The binding site on this target, a DUF2793 domain-containing protein from Pseudomonadota, posed a mixed chemical problem. Its strands and loops offered both hydrophobic side chains, which favor burial, and polar backbone groups, which need hydrogen-bond partners once water is displaced.

Target sequence: MTGFSDYTAKKVLDHIVGKTAMGALPTGYIALFTAVGADDGTGFTEVAGGSYARVATAGADWNAAAGSSPSSNSNANAMTFPKPTADWGTVIALGIYDAATGGNLLMWDYLGNYPWLPATISAASPGVITAKGHGYGAGDKVVYSTEFGGTAPAVSQGNLTGLLDVVSPVADSFTVKSGATAVNTSGTGSGMVRKVAAQVISSGVVASFAGGTPGALVLSAA

Starting 66-residue minibinder: MKKTYYLFVDYSLKDGSQNISLKRLRYKKFDSEEAARKEAEKYKGKPNYYVTLKDSDGKYELLESN

Predicted structure:
Amino acid sequence: MTGFSDYTAKKVLDHIVGKTAMGALPTGYIALFTAVGADDGTGFTEVAGGSYARVATAGADWNAAAGSSPSSNSNANAMTFPKPTADWGTVIALGIYDAATGGNLLMWDYLGNYPWLPATISAASPGVITAKGHGYGAGDKVVYSTEFGGTAPAVSQGNLTGLLDVVSPVADSFTVKSGATAVNTSGTGSGMVRKVAAQVISSGVVASFAGGTPGALVLSAA
Amino acid sequence: MKKTYYLFVDYSLKDGSQNISLKRLRYKKFDSEEAARKEAEKYKGKPNYYVTLKDSDGKYELLESN
Repeated sequence: MTGFSDYTAKKVLDHIVGKTAMGALPTGYIALFTAVGADDGTGFTEVAGGSYARVATAGADWNAAAGSSPSSNSNANAMTFPKPTADWGTVIALGIYDAATGGNLLMWDYLGNYPWLPATISAASPGVITAKGHGYGAGDKVVYSTEFGGTAPAVSQGNLTGLLDVVSPVADSFTVKSGATAVNTSGTGSGMVRKVAAQVISSGVVASFAGGTPGALVLSAA
Repeated sequence: MKKTYYLFVDYSLKDGSQNISLKRLRYKKFDSEEAARKEAEKYKGKPNYYVTLKDSDGKYELLESN
């Protein structure tokens, strides 16, 4: 299930068919990531240090689920992180855990509500990513994935893992940098690309998901 | 060898809002291209849907980007 960790997906499936009830669900803890991992909860890089802590939520902090195709809920109350006492880095994703530290990852996604687009990648220096009608601008942040199929190209310079910067966009294609390094390819590839609303969180800058009806953090089931 | 066809259906406001979606990229499998394209017609003109056709040879085609 998209957005659910493997831990959550298994619990929900067993609950629905009466194999094992989930019991009382834990209070969710909102976490921020600077690098993403796998759906089993491994390989994520969570913000650390600088007075960072997950934001604890209670059931009353959430609006009740509503709507039809999709059904959604959102934060009724603001979810405000501690004021950083050092740089937290570039946050690219968020997650929900069942504990203040450690625990099980329940759900996660990249920051920003942008679509996954199909892409092909040429063998070139720099490699050209063709994603029809992408709408990206120079300096936009994107990620590339083969999770939904496709084959990663052979890379001769840079890499396609992690956060990428869009360079030289035209209507249906662009190239990317990994950090300051242009990504050059020696083979062709395919997969999907997605824009990410990456956030640089510096010392003294408070990060928050504003509360409301709906709040800024939406959980949806379409 | 028989080709398999896949639809990937994504729903996105494309607005940078924060959303964790349980069905962010929905996935359906078909035995024919005609069946996959017919299913994709359900999303034609629907705002915020992005529909990609893939075959088992790795060919991708964006069918809907609303």

Each candidate carried swaps in the binder and was compared with the template, the best design up to that point. All structures and binding effects were computed, and only experiments could confirm them.

## Candidate 1: positions 13 and 16

Leu13Val with Gly16Leu was predicted to destabilize the complex greatly, and no reliable pose emerged. Both original loop residues had only grazed the target near Asn113. Glycine permits backbone angles that leucine disfavors, so loop strain was one possible cause.

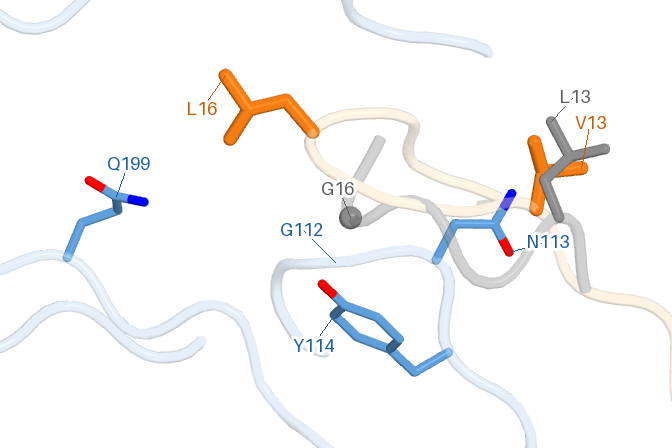
Leu13Val and Gly16Leu overlaid on the template's pose near target Asn113 and Tyr114, with old side chains gray, new ones orange and target residues blue. Each close-up shows one of several predicted models, with close polar atoms joined by dashes; the text counts only contacts that most of the models share.

## Candidate 2: positions 12 and 13

Ser12Gln with Leu13Pro was expected to give a much stronger binder, and it became the template. On the first strand, Gln12 traded serine's hydrogen bonds with target Asn113 for one to the Tyr114 backbone, and packed against target residues 113 to 115. Pro13 made packing contact and a backbone hydrogen bond with Asn113, although binder Lys14 lost its contacts. Glutamine's reach and proline's rigidity may both have helped.

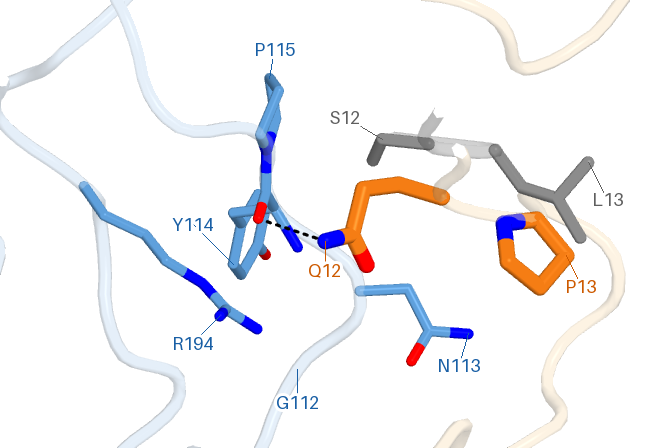
Ser12Gln and Leu13Pro beside target Asn113, Tyr114 and Pro115.

## Candidate 3: positions 12 and 58

Gln12Asn with Gly58Gln was predicted to destabilize the complex. Asn12 kept the packing but lost the hydrogen bond to the target's Tyr114 backbone, plausibly because it was one methylene shorter. On the fifth strand, Gln58 gained a hydrogen bond to target Gly150, yet the pair was not retained.

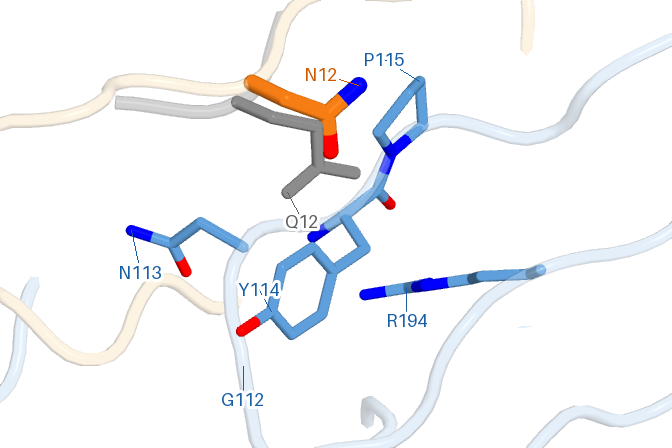
Gln12Asn beside target Asn113, Tyr114 and Pro115.

## Candidate 4: positions 21 and 23

Ser21Ala with Lys23Arg left predicted stability essentially unchanged, so the template stayed. Ala21 kept its backbone hydrogen bond to target Asp109 and added one to Gly3. Arg23 left target Ala221 and formed salt bridges with Asp6 and Asp39. The cost of desolvating these charges may have offset their attraction.

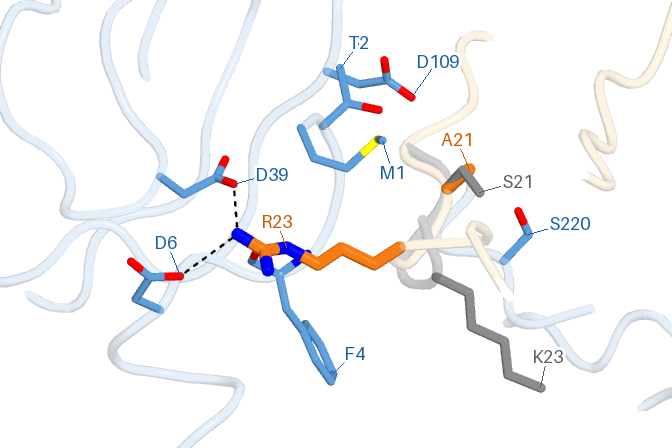
Ser21Ala and Lys23Arg near target Asp6, Asp39 and Asp109.

## Candidate 5: positions 8 and 13

A much weaker binder was expected from Phe8Leu with Pro13Ala. On the first strand, Leu8 scarcely reached target Phe148, against which phenylalanine had packed. Ala13 kept the backbone hydrogen bond to target Asn113 but gave up proline's packing and presumably its restraint on the loop. Either loss could have contributed.

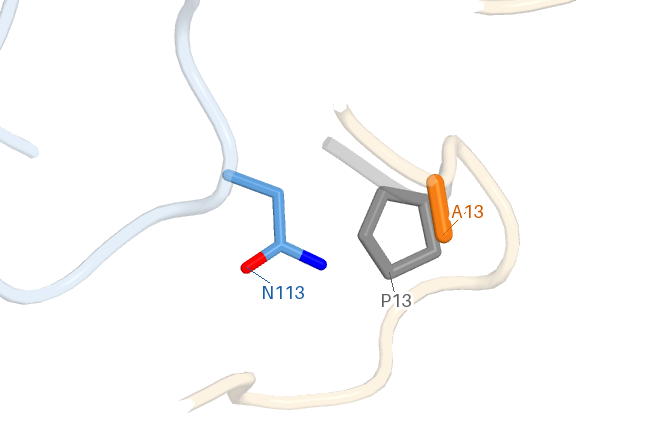
Pro13Ala beside target Asn113.

## Candidate 6: positions 20 and 23

Ile20Met with Lys23Trp was predicted to stabilize the complex, and both swaps were carried forward. Position 20, on the second strand, sat among target Leu94, Ile96, Met107, Trp108, Leu217 and Leu219. Methionine preserved those contacts and the backbone pairing with target Val218 and Ser220, and also reached Gly95, perhaps because its flexible chain fitted more closely. Trp23 kept the packing on target Ala221 and added a hydrogen bond to the Ala222 backbone.

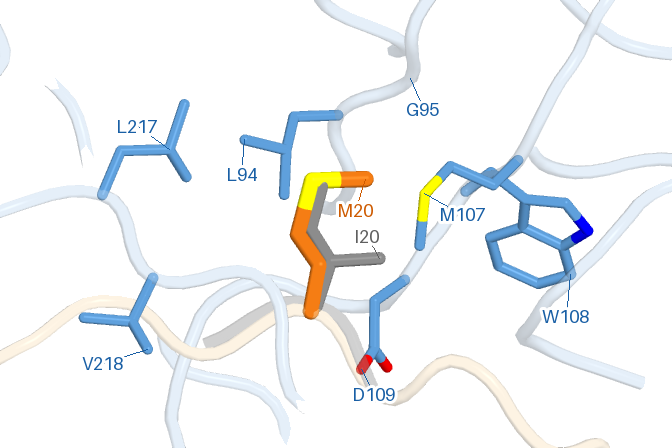
Ile20Met among target Leu94, Gly95, Met107, Trp108 and Leu217.

## Candidate 7: positions 17 and 37

Ser17Asn with Arg37Lys was expected to be a far weaker binder and could not be placed with confidence. Ser17 had made a backbone hydrogen bond to target Asn113, while Arg37, in the helix, had no persistent target contact. The contacts did not explain so large an effect.

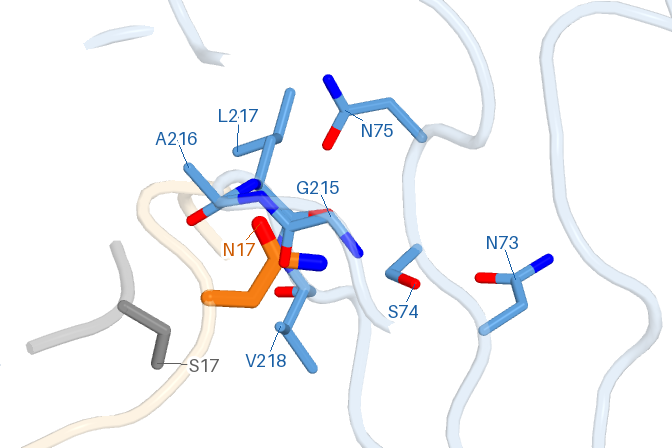
Ser17Asn overlaid on the template's pose near target Ala216, Leu217 and Val218.

## Candidate 8: positions 8 and 59

Phe8Val with Lys59Pro was expected to be a stronger binder and became the template. Val8 still packed on target Phe148, so that contact did not require an aromatic ring. On the fifth strand, lysine had made no lasting contact, whereas Pro59 lay against target Gly149, Gly191 and Met192. Its compact ring probably suited this glycine-rich surface, although neighboring binder Tyr60 lost contacts.

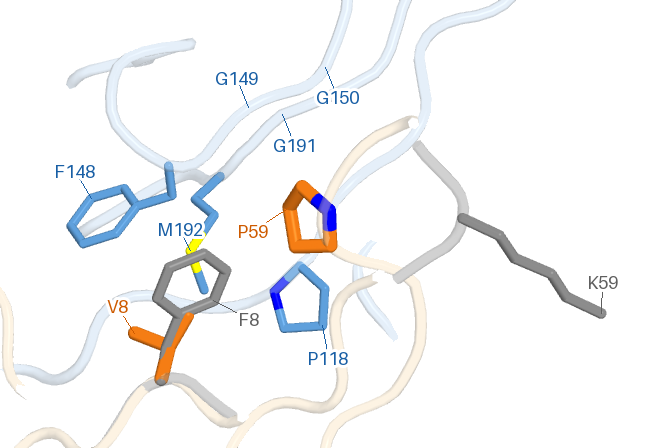
Phe8Val and Lys59Pro near target Phe148, Gly149, Gly191 and Met192, with the old binder overlaid on the new pose.

## Candidate 9: positions 11 and 62

For Tyr11Arg with Leu62Phe, the prediction was a greatly destabilized complex. Tyr11 had packed on target Pro70 and Ala222, but arginine kept only Pro70. Phe62, like leucine, packed on target Pro118. Binder Met20, Trp23 and Arg24 each lost a contact too, suggesting a disturbance beyond the swapped sites.

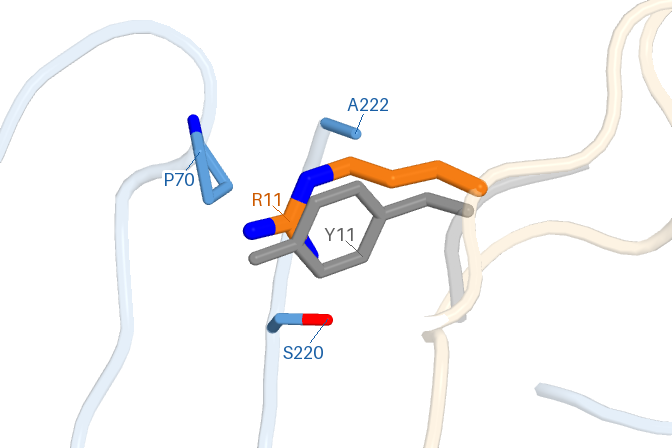
Tyr11Arg near target Pro70, Ser220 and Ala222.

## Candidate 10: positions 24 and 59

Arg24Gln with Pro59Ser was predicted to destabilize the complex. From its loop, Arg24 had formed salt bridges with target Asp6 and Asp39 and a hydrogen bond to the Phe4 backbone. Neutral glutamine retained only packing on target Met1 and a hydrogen bond to Asp39. Ser59 lost all of proline's packing, so two separate patches were eroded.

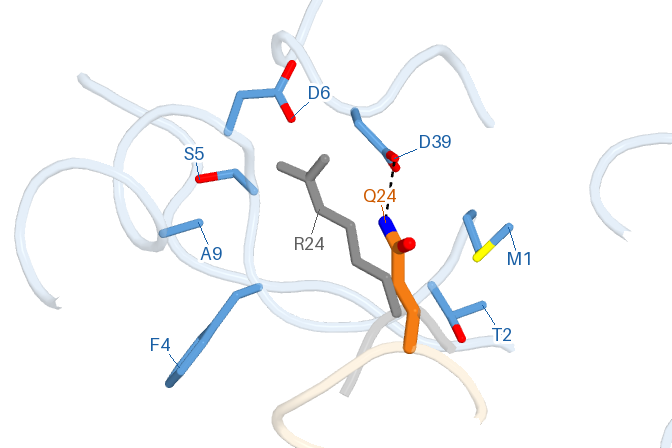
Arg24Gln near target Met1, Phe4, Asp6 and Asp39.

## Candidate 11: positions 18 and 22

Gln18Ile with Leu22Arg was expected to bind far more weakly, with no dependable pose. Gln18 had packed among target Leu94, Leu111, Phe209 and Leu217 while hydrogen bonding to the Tyr110 and Gly112 backbones, which isoleucine's side chain could not do. Leu22 had rested on target Phe4, Met107 and Leu219, a nonpolar setting probably unsuited to arginine.

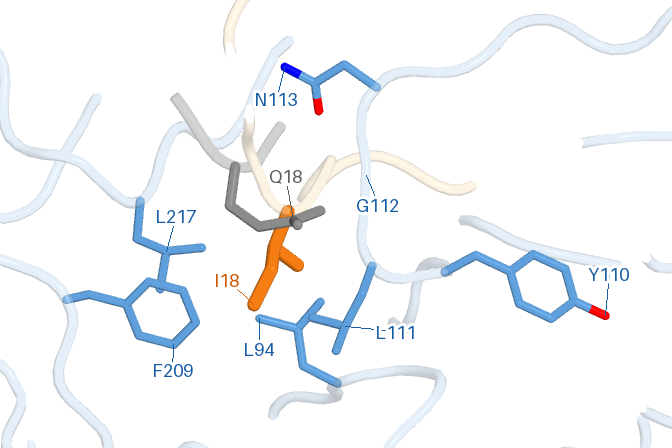
Gln18Ile overlaid on the template's pose near target Tyr110, Leu111, Gly112 and Phe209.

## Candidate 12: positions 19 and 52

Asn19Gln with Thr52Ile was predicted to destabilize the complex severely, leaving its pose uncertain. Asn19, on the second strand, had hydrogen bonded to target Ser220, and Thr52, on the fourth, had packed on Pro118 and Met192. Both replacements were larger and may have spoiled a close fit.

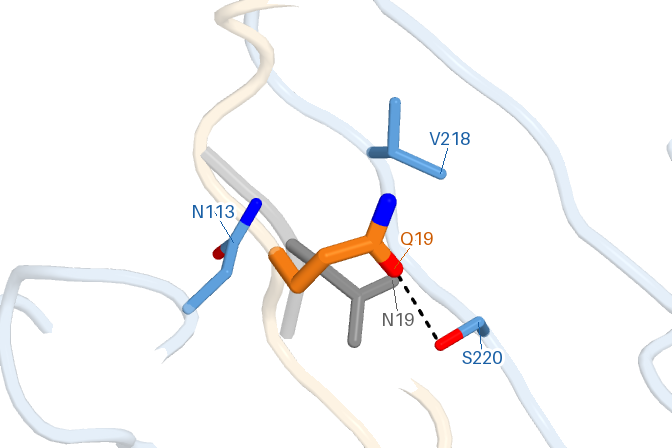
Asn19Gln near target Asn113, Val218 and Ser220.

## Candidate 13: positions 26 and 62

A weaker binder was expected from Arg26Ile with Leu62Phe. The loop residue Arg26 had hydrogen bonded to the backbone of Ala222, the target's last residue, whereas isoleucine made no stable contact. Phe62 added target Leu117 to its packing on Pro118, apparently without compensating.

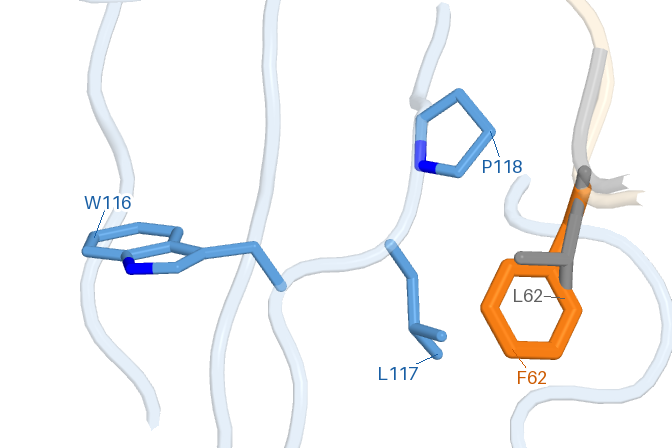
Leu62Phe beside target Trp116, Leu117 and Pro118.

## Candidate 14: positions 20 and 23

Met20Ile with Trp23Lys, which restored the starting residues, was predicted to destabilize the complex. Ile20 lost target Gly95 and Ile96, Lys23 had no consistent partner, and binder Arg24 lost its salt bridge to target Asp6. This supported the methionine and tryptophan pair without separating their contributions.

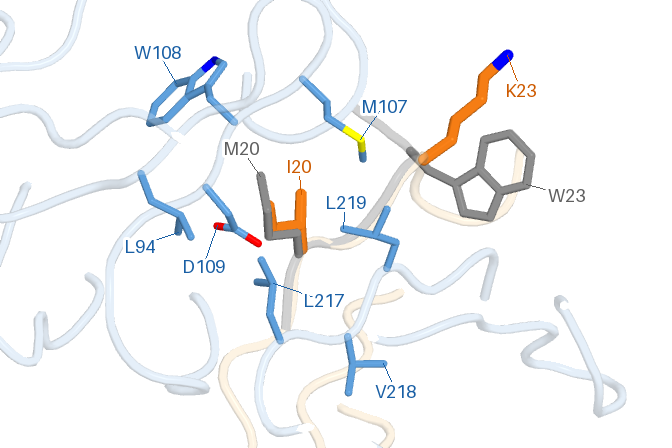
Met20Ile and Trp23Lys with target Leu94, Met107, Trp108 and Leu219.

## Candidate 15: positions 11 and 49

Tyr11Glu with Tyr49Gln was expected to give a much weaker binder, and no convincing pose was found. Both tyrosines had packed on target Ala222, with Tyr11 also touching Pro70 and Tyr49 hydrogen bonding to the Ser69 backbone. The smaller, more polar replacements probably could not supply that aromatic surface.

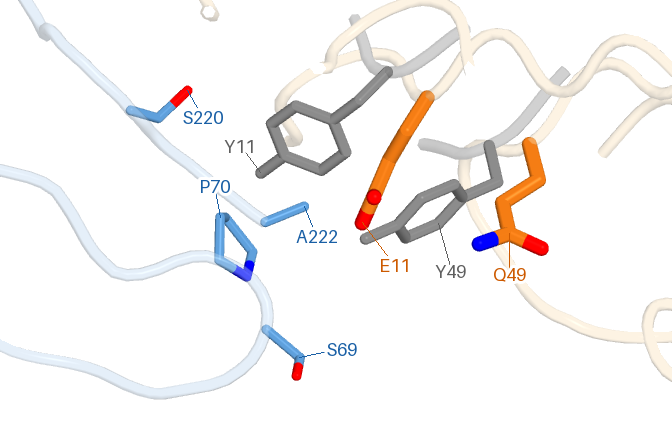
Tyr11Glu and Tyr49Gln near target Ser69, Pro70 and Ala222.

## The design and its site

Candidate 8 was the best design overall, combining Phe8Val, Ser12Gln, Leu13Pro, Ile20Met, Lys23Trp and Lys59Pro. It had a confidently modelled interface and was expected to be a far stronger binder than the starting design.

Final sequence: MKKTYYLVVDYQPKDGSQNMSLWRLRYKKFDSEEAARKEAEKYKGKPNYYVTLKDSDGPYELLESN

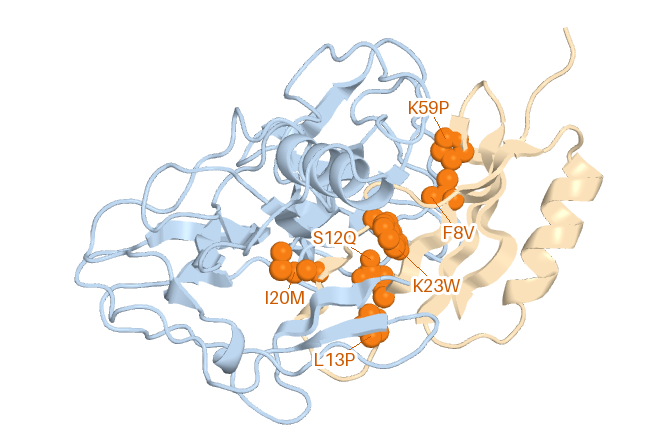
The whole final complex, with the target pale blue, the binder pale orange and side chains that differ from the start shown as orange spheres.

Because swaps came in pairs, preferences at single positions remained inferences. The predictions favored a binder strand paired with the target backbone from Ala216 to Ser220. Along this segment, they favored binder Gln18 for combined packing and hydrogen bonding, a short amide at 19, flexible methionine in the hydrophobic pocket at 20, and leucine at 22.

Around that core, they favored binder Gln12 and Pro13 against the target's Asn113 loop, and Pro59 against its glycine-rich patch. The target's C-terminus appeared to suit tyrosines at binder positions 11 and 49 and hydrogen-bond donors in Trp23 and Arg26, while target Asp6 and Asp39 suited a positive charge at 24.

The changes to avoid, by these predictions, were charges at the packing positions 11 and 22, loss of side chains that hydrogen bond to the target backbone, and added bulk at 16, 17, 19 or 52. Extra contacts alone did not guarantee a more stable predicted complex.